Scientist: The target is a peptidyl-prolyl cis-trans isomerase from Gammaproteobacteria: MKISKGTVVQFHYRIKDLDGKELESNFNDQAVAYLHGYNNMMPGIEKSLESMSKGDLLEAELEAAETYGEIQPDSEQRIPVKHLLSAEKKPKWKAGMTAVVNSEQGQREVTILKVGKFMVTIDTNHPLAGKTLQFEFQVDDVRAATDEEIEHGHAHGAGGHHH

The starting minibinder is: GREERREMRRRALEAQSMASSLQDMQYEMRRLARIIREEGGRAAREARRRYRRTARAHARLREEHLRLVIRLANRAVSPMLSMFLQFMLRALR

Folding the sequences together gives this model.
């Protein structure tokens, strides 16, 4: 079965920078699964996997626009420190840390640029925005989505969900 | 270390599963809301009861999911985890 809209894809991956440094891999872990063609995956990854089949191995060099996005200018914002969400009671924020904030569009991942006493400066760009990256993919399984998965617009786990 | 990164990836897959469940609950709530508006009698009453139950379950799961996402984000998360977080966070708006 070829990967196309309405298929559930399971895959392993490796992501490297242009110098060949590995940034992330799940080859020794559980495969990732998603419903193809329903905006559940980055455009560059969906384009790379289109028409591939179980057992295929491929490499792709993907530009920022196809993955984590171009750097958007004027993405710096100054917000109250108390607006940064934390799993801990007294977080010690530092420049370079990733945090989550509430926005009118929902929760959003941001990067801390500067930490003041009452205010922080954040960057709403993704940390990998503006980067060209090397991807390796191994397609482990391709199946037709169930009617429920199509109706809901996302993949369910290997055992499926009932409700 | 390597073990910590593996644990974070497992937790990211858990967060993805939670996001899928939240989307299912939102879909169900929209369906039930339509029944409440357009039908009367027993169908509307049954739909309101299911809506309230689903909304409570959604609120609890959403809070649990958000705590997990915050924990993962605070730990300088991997590229793939960040990719899933972006899509998962959009699903919760």
């Amino acid at each position: 079965m070829k990967i196309s809209k309405g298929t559930v894809v399971q895959f392993h991956y490796r992501i490297k920078d242009l110098d060949g440094k590995e940034l992330e891999s799940n080859f020794n872990d559980q495969a990732v699964a998603y419903l193809h063609g329903y905006n559940n995956m980055m455009p560059g990854i969906e384009k790379s996997l289109e028409s591939m089949s179980k057992g295929d191995l491929l490499e792709a060099e993907l530009e920022a626009a196809e993955t984590y996005g171009e750097i958007q200018p004027d993405s710096e914002q100054r917000i109250p420190v108390k607006h940064l969400l934390s799993a801990e009671k007294k977080p010690k924020w530092k420049a370079g840390m990733t945090a989550v904030v509430n926005s009118e569009q929902g929760q959003r991942e941001v990067t801390i640029l500067k930490v003041g006493k009452f205010m922080v400066t954040i960057d709403t760009n993704h940390p990998l925005a503006g980067k060209t990256l090397q991807f390796e993919f191994q397609v482990d399984d391709v199946r037709a989505a169930t009617d429920e998965e199509i109706e809901h617009g996302h993949a369910h786990g290997a055992g499926g969900h009932h409700h | 270390g390597r073990e910590e990164r593996r644990e974070m990836r497992r937790r990211a897959l858990e967060a993805q599963s939670m996001a899928s469940s939240l989307q299912d609950m939102q879909y169900e709530m929209r369906r039930l809301a339509r029944i409440i508006r357009e039908e009367g009698g027993r169908a509307a009453r049954e739909a309101r009861r299911r809506y309230r139950r689903t909304a409570r379950a959604h609120a609890r799961l959403r809070e649990e999911h958000l705590r997990l996402v915050i924990r993962l984000a605070n730990r300088a998360v991997s590229p793939m985890l960040s990719m899933f977080l972006q899509f998962m966070l959009r699903a919760l708006r």

Colleague: All structures and binding effects here come from computation, not laboratory measurement.

Scientist: Is lysine in place of the binder's Leu66 likely to hurt the interaction?

Colleague: Yes, it is predicted to hurt. Leu66, in helix 2, rests against the target's Gln107. Lysine puts a charge where a nonpolar side chain sat, but this design cannot be placed reliably on the target, so the cause is uncertain.

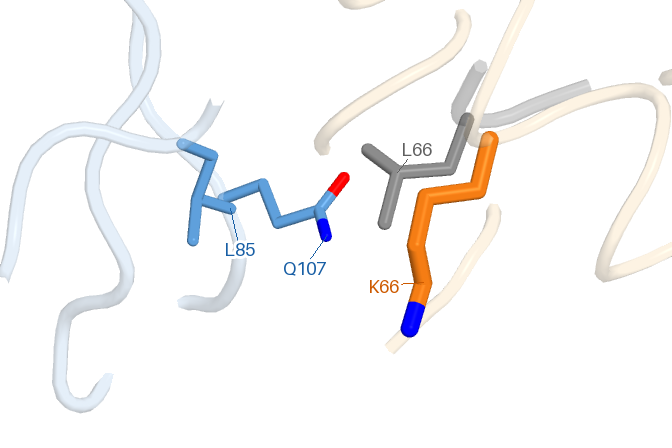
Lysine (orange) in place of Leu66 (gray), with target residues Leu85 and Gln107 (blue). In every panel, a dashed line is a polar contact in that particular model; a bond that most other predictions lack is treated as absent in the text.

Scientist: Would you keep or drop asparagine in place of Met83, in helix 3?

Colleague: Drop it; predicted binding suffers. Methionine lies against the target's Met41 and Ile45, a greasy patch that probably suits a short polar amide poorly. The new contacts are too uncertain to describe.

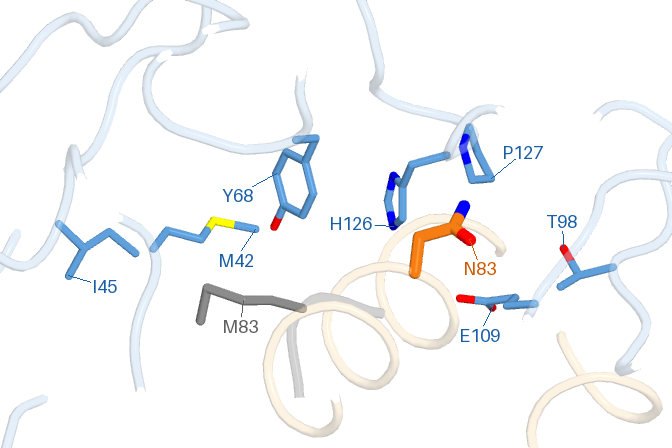
Asparagine in place of Met83, overlaid on the earlier design's pose, with target residues including Met42, Ile45 and Tyr68.

Scientist: Predict the consequence of phenylalanine in place of Gln16 together with asparagine in place of Ser82.

Colleague: Probably weaker engagement. Gln16, in helix 1, hydrogen-bonds to the backbone of the target's Ala33, while Ser82, in helix 3, touches the target's His126. No dependable arrangement emerges for the new design, and either substitution could be responsible.

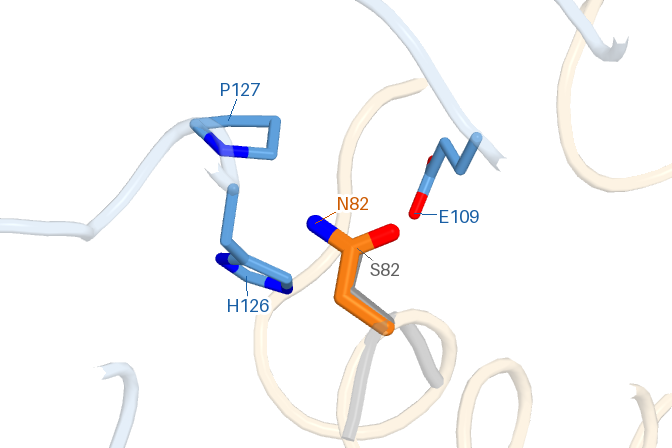
Asparagine in place of Ser82, with the target's Glu109, His126 and Pro127.

Scientist: Is aspartate in place of Gln23, in helix 1, an improvement or a regression?

Colleague: A predicted regression. Aspartate keeps the contact with the target's His154 and adds a hydrogen bond, but the binder's Asp24 loses its own bond to that histidine. The neighboring acids may compete. Farther away, binder Arg93 reaches target Gly106, and binder Leu66 leaves target Gln107.

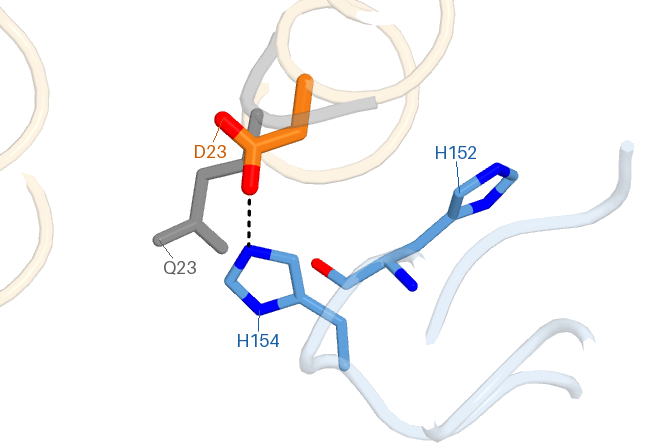
Aspartate in place of Gln23, with the target's His152 and His154.

Scientist: Suppose helix 2 carries valine in place of Ala73. What happens to binding?

Colleague: It is expected to improve, making this the best design so far. Alanine only grazes the target's Thr98, Val100 and Glu109. Valine settles against these and Ala99, and its backbone hydrogen-bonds to Thr98. Its branched side chain seems to fill space that alanine leaves empty.

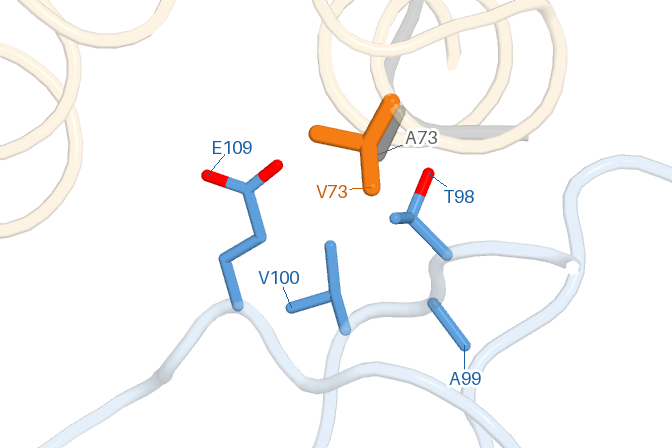
Valine in place of Ala73, with the target's Thr98, Ala99, Val100 and Glu109.

Scientist: Would a design with leucine in place of Met80 and phenylalanine in place of Leu89 beat that one?

Colleague: Most likely, by a large predicted margin, so both helix 3 substitutions carry forward. Leucine preserves methionine's contact with target Tyr13 and its backbone hydrogen bond to target Glu24. The ring at 89 extends contact from the target's Gln107 to Val100 and Arg108, and binder Arg9 now touches target Asn26. The broader coverage may help, but neither substitution can be credited alone.

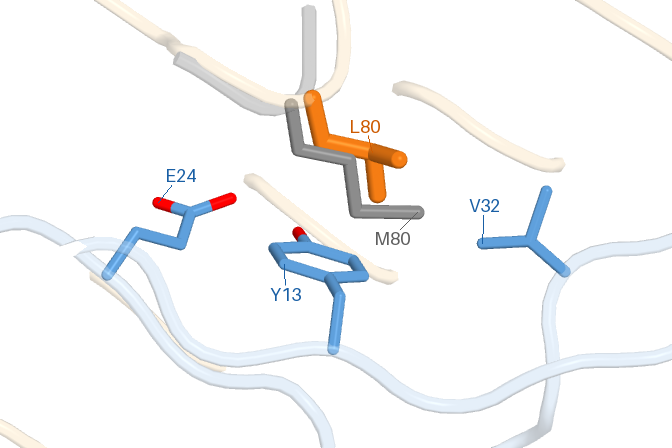
Leucine in place of Met80, with the target's Tyr13, Glu24 and Val32.

Scientist: Is methionine in place of the binder's Gln23 likely to hurt?

Colleague: No, the predicted interaction stays about the same. Methionine still leans on the target's His154 without glutamine's hydrogen bond, suggesting that bond is dispensable. Gln23 stays.

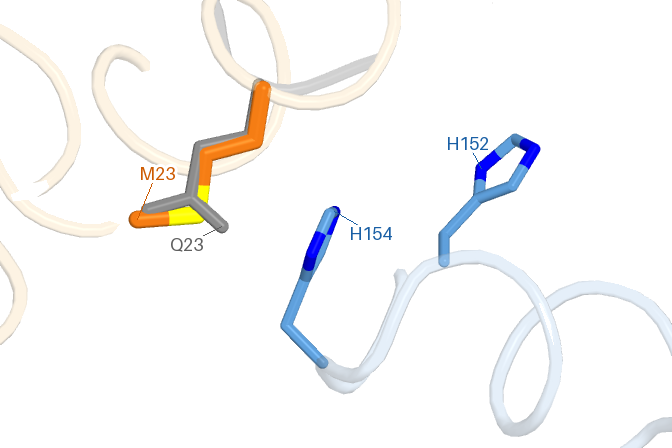
Methionine in place of Gln23, with the target's His152 and His154.

Scientist: Would you keep or drop isoleucine in place of Arg9, in helix 1?

Colleague: Either way; computed binding hardly shifts, and Arg9 remains. Isoleucine still touches the target's Glu24 and Asn26, but binder positions 9 and 6 lose their salt bridges to target Asp29. New bridges may compensate, from binder Arg10 to Asp29 and binder Arg5 to Glu24.

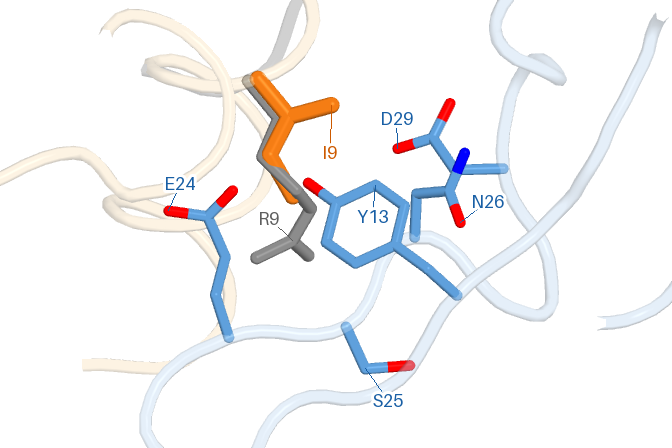
Isoleucine in place of Arg9, with target residues including Glu24, Asn26 and Asp29.

Scientist: What do you predict for glutamine in place of Asn74, in helix 2?

Colleague: Probably no change in engagement, so Asn74 stays. The longer amide still meets the target's Trp93 but gives up a hydrogen bond to its Thr98 backbone, and binder Gln23 fits less closely against target His154. Neither loss appears costly.

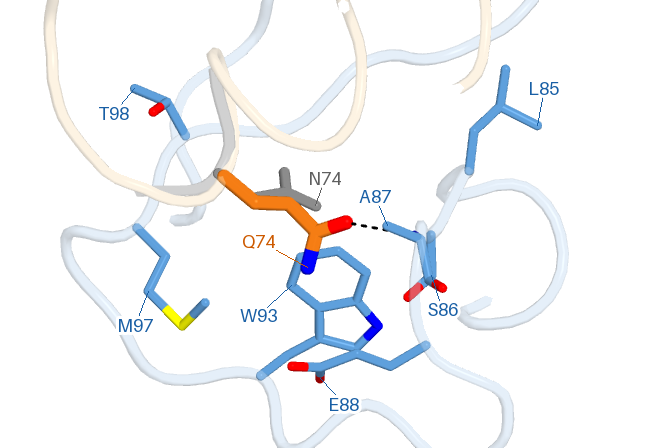
Glutamine in place of Asn74, with target residues including Trp93 and Thr98.

Scientist: Is glutamine in place of Arg9, with leucine in place of Val73, an improvement or a regression?

Colleague: A regression, as modelled. Glutamine trades the salt bridge to target Asp29 and contact with target Glu24 for a hydrogen bond to the target's Ser25 backbone. Leucine loses valine's snug fit against target Thr98 and Ala99. Since position 9 tolerates isoleucine, I suspect the leucine, though it isn't tested alone.

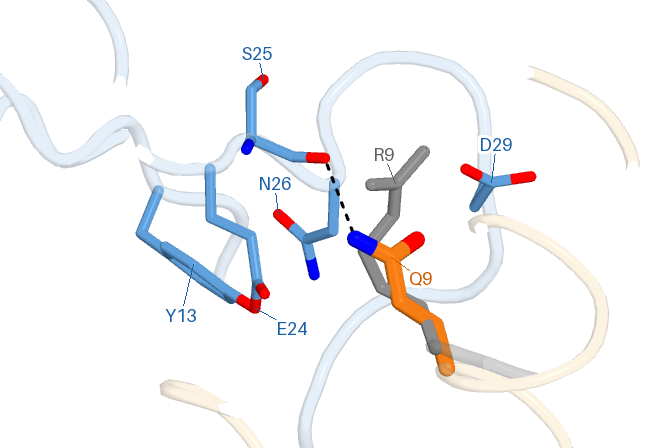
Glutamine in place of Arg9, with target residues including Ser25, Asn26 and Asp29.

Scientist: Suppose the binder has methionine in place of Arg9. What happens?

Colleague: Little change is expected, and arginine is retained. Methionine lies along the target's Glu24, Ser25 and Asn26 without bridging to Asp29, which again suggests the charge is optional.

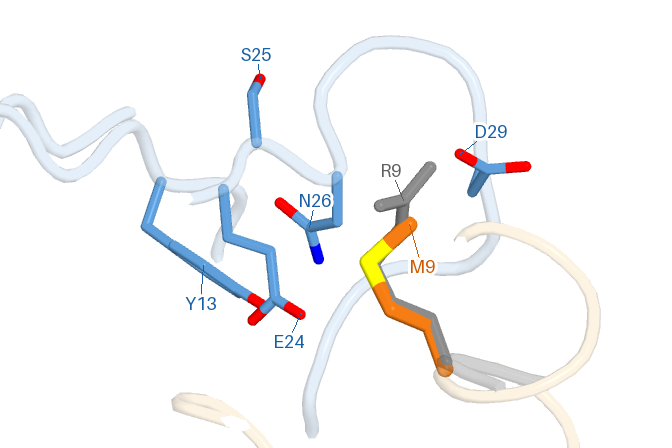
Methionine in place of Arg9, with target residues including Glu24, Ser25 and Asn26.

Scientist: Would alanine in place of Val73, plus arginine in place of Phe87, beat the best design so far?

Colleague: No, it is predicted to fall far short. Alanine keeps the backbone bond to target Thr98 but surrenders the side-chain contacts that favored valine earlier. In helix 3, arginine loses phenylalanine's contact with target His154 and hydrogen-bonds to target Asn40, while binder Arg90 loses its bond there. Both substitutions may contribute.

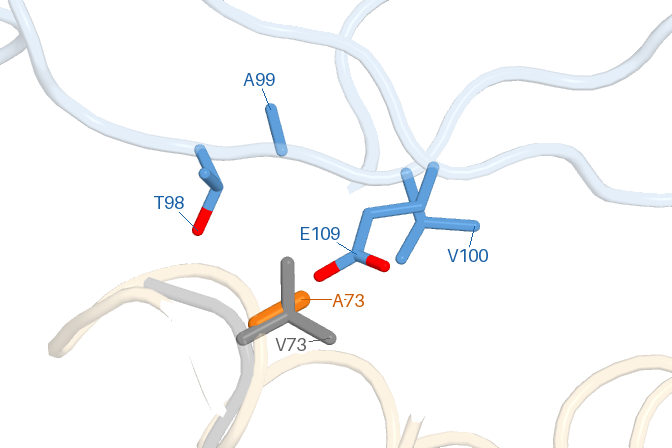
Alanine in place of Val73, with the target's Thr98, Ala99, Val100 and Glu109.

Scientist: Is leucine in place of Asp24, in helix 1, likely to hurt?

Colleague: Yes, modelled binding weakens. Aspartate hydrogen-bonds to the target's His152, His154, His156 and His162. Leucine still touches His152 and His156, but its side chain cannot make those bonds, so this cluster apparently prefers a polar partner.

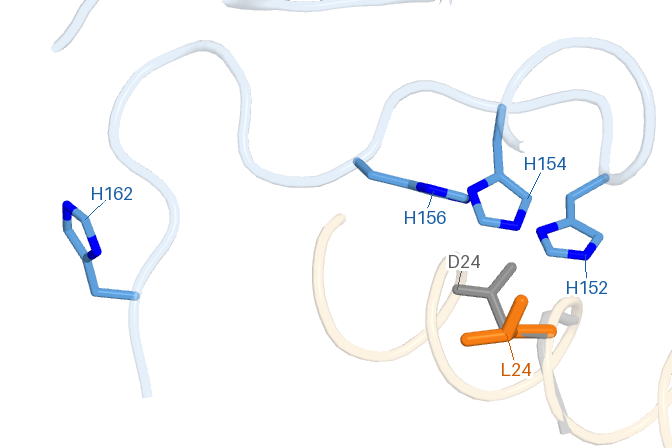
Leucine in place of Asp24, with the target's His152, His154, His156 and His162.

Scientist: Would you keep a binder with isoleucine in place of Gln16 and histidine in place of Leu85?

Colleague: Either way; predicted binding is level, and neither carries forward. Isoleucine exchanges the bond to target Ala33 for contact with target Ala158. In helix 3, histidine loses leucine's contact with target Glu109, and binder Phe89 leaves target Val100 and Arg108. Gains elsewhere may offset this: binder Ser20 bonds to target His154, and binder Phe84 meets target Tyr34.

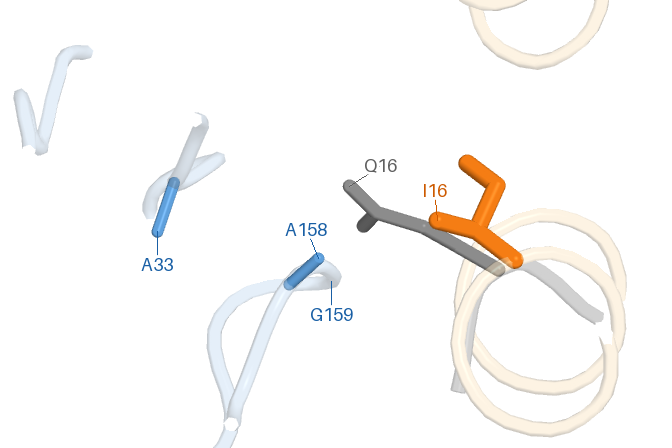
Isoleucine in place of Gln16, with the target's Ala33, Ala158 and Gly159.

Scientist: Predict the consequence of tyrosine in place of the binder's Leu80.

Colleague: Much weaker engagement is expected. Tyrosine touches the target's Tyr13, Glu24 and Val32, but leucine's backbone hydrogen bond to Glu24 disappears. The bulky ring may push the binder's backbone out of position.

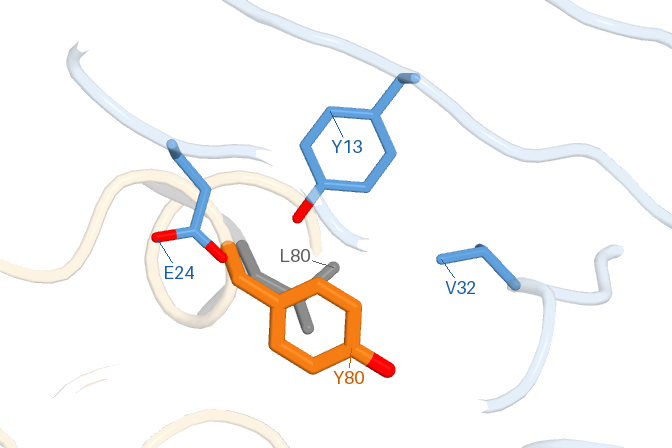
Tyrosine in place of Leu80, with the target's Tyr13, Glu24 and Val32.

Scientist: Is proline in place of Arg6, with isoleucine in place of Leu92, an improvement or a regression?

Colleague: A large predicted regression. Proline removes a salt bridge to target Asp29 and may distort helix 1, while isoleucine, in helix 3, loses leucine's hold on target Gln107. That bridge also vanishes harmlessly with isoleucine at 9, so its loss alone is a poor explanation. The two substitutions' effects cannot be separated.

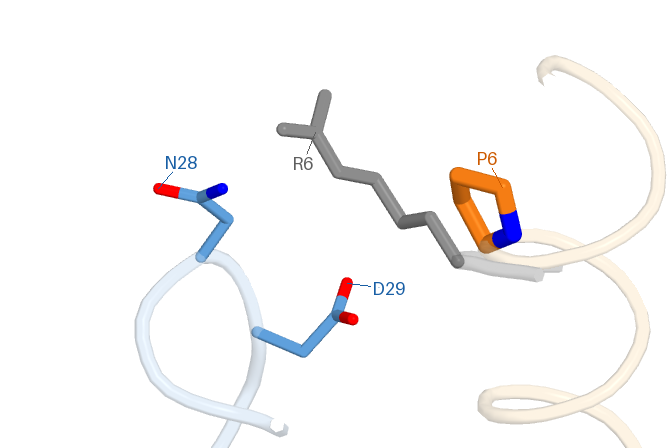
Proline in place of Arg6, with the target's Asn28 and Asp29.

Scientist: Suppose helix 3 has serine in place of both Phe84 and Arg90. What happens to binding?

Colleague: It is predicted to weaken sharply. Phenylalanine covers the target's Val32 and Met41, and arginine hydrogen-bonds to the target's Asn40 and Asn39 backbone. Neither serine maintains contact, presumably being too short, though which loss matters more is unclear.

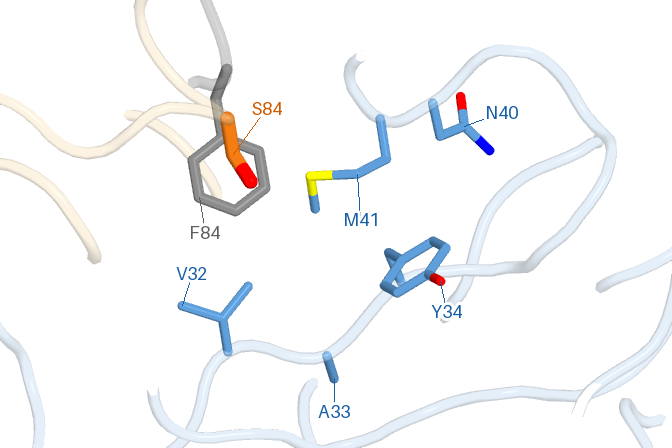
Serine in place of Phe84, with target residues including Val32, Asn40 and Met41.

Scientist: Would leucine in place of Phe84 beat the best design so far?

Colleague: Yes, according to the prediction, and it carries forward. Leucine only brushes the target's Val32 and Met41, while binder Met83 gains contact with target Met42. A smaller nonpolar side chain may let its neighbor settle in, though the contacts don't fully explain the gain.

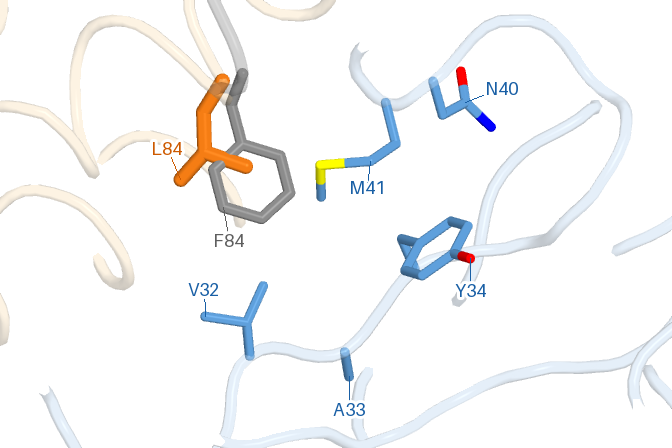
Leucine in place of Phe84, with target residues including Val32, Asn40 and Met41.

Scientist: Which design is best overall?

Colleague: The one combining valine in place of Ala73, leucine in place of both Met80 and Phe84, and phenylalanine in place of Leu89. It has a confidently modelled interface and is predicted to bind far better than the start: GREERREMRRRALEAQSMASSLQDMQYEMRRLARIIREEGGRAAREARRRYRRTARAHARLREEHLRLVIRLVNRAVSPLLSMLLQFMFRALR

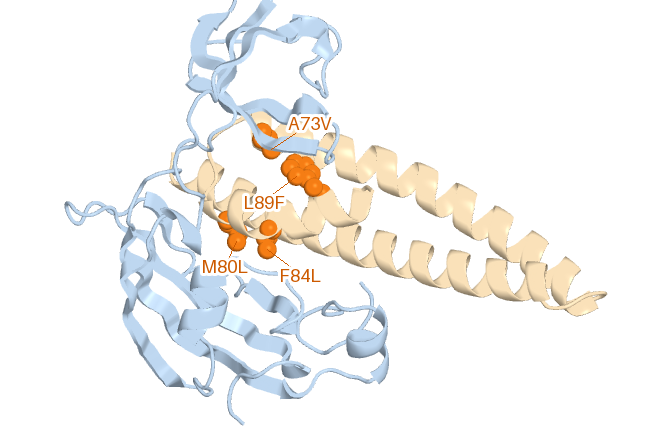
The final complex, with the target pale blue, the binder pale orange and side chains that differ from the start as orange spheres.

Scientist: What does this target want from a binder?

Colleague: The predictions favor nonpolar side chains of well-matched size along helices 2 and 3: valine at 73 against the target's Thr98 to Val100, methionine at 83 against its Met41, Met42 and Ile45, and leucine at 66 and 84. Leucine at 80 and phenylalanine at 89 are favored as a pair. The binder's Phe87, Arg90 and Leu92 look worth retaining, though that evidence also comes from paired substitutions.

On helix 1, they favor aspartate at 24, hydrogen-bonding to the target's histidine cluster, while position 9 tolerates isoleucine or methionine. They argue against aspartate at 23, leucine at 24, lysine at 66, tyrosine at 80 and asparagine at 83, and less certainly against proline at 6, leucine at 73 and serine at 84.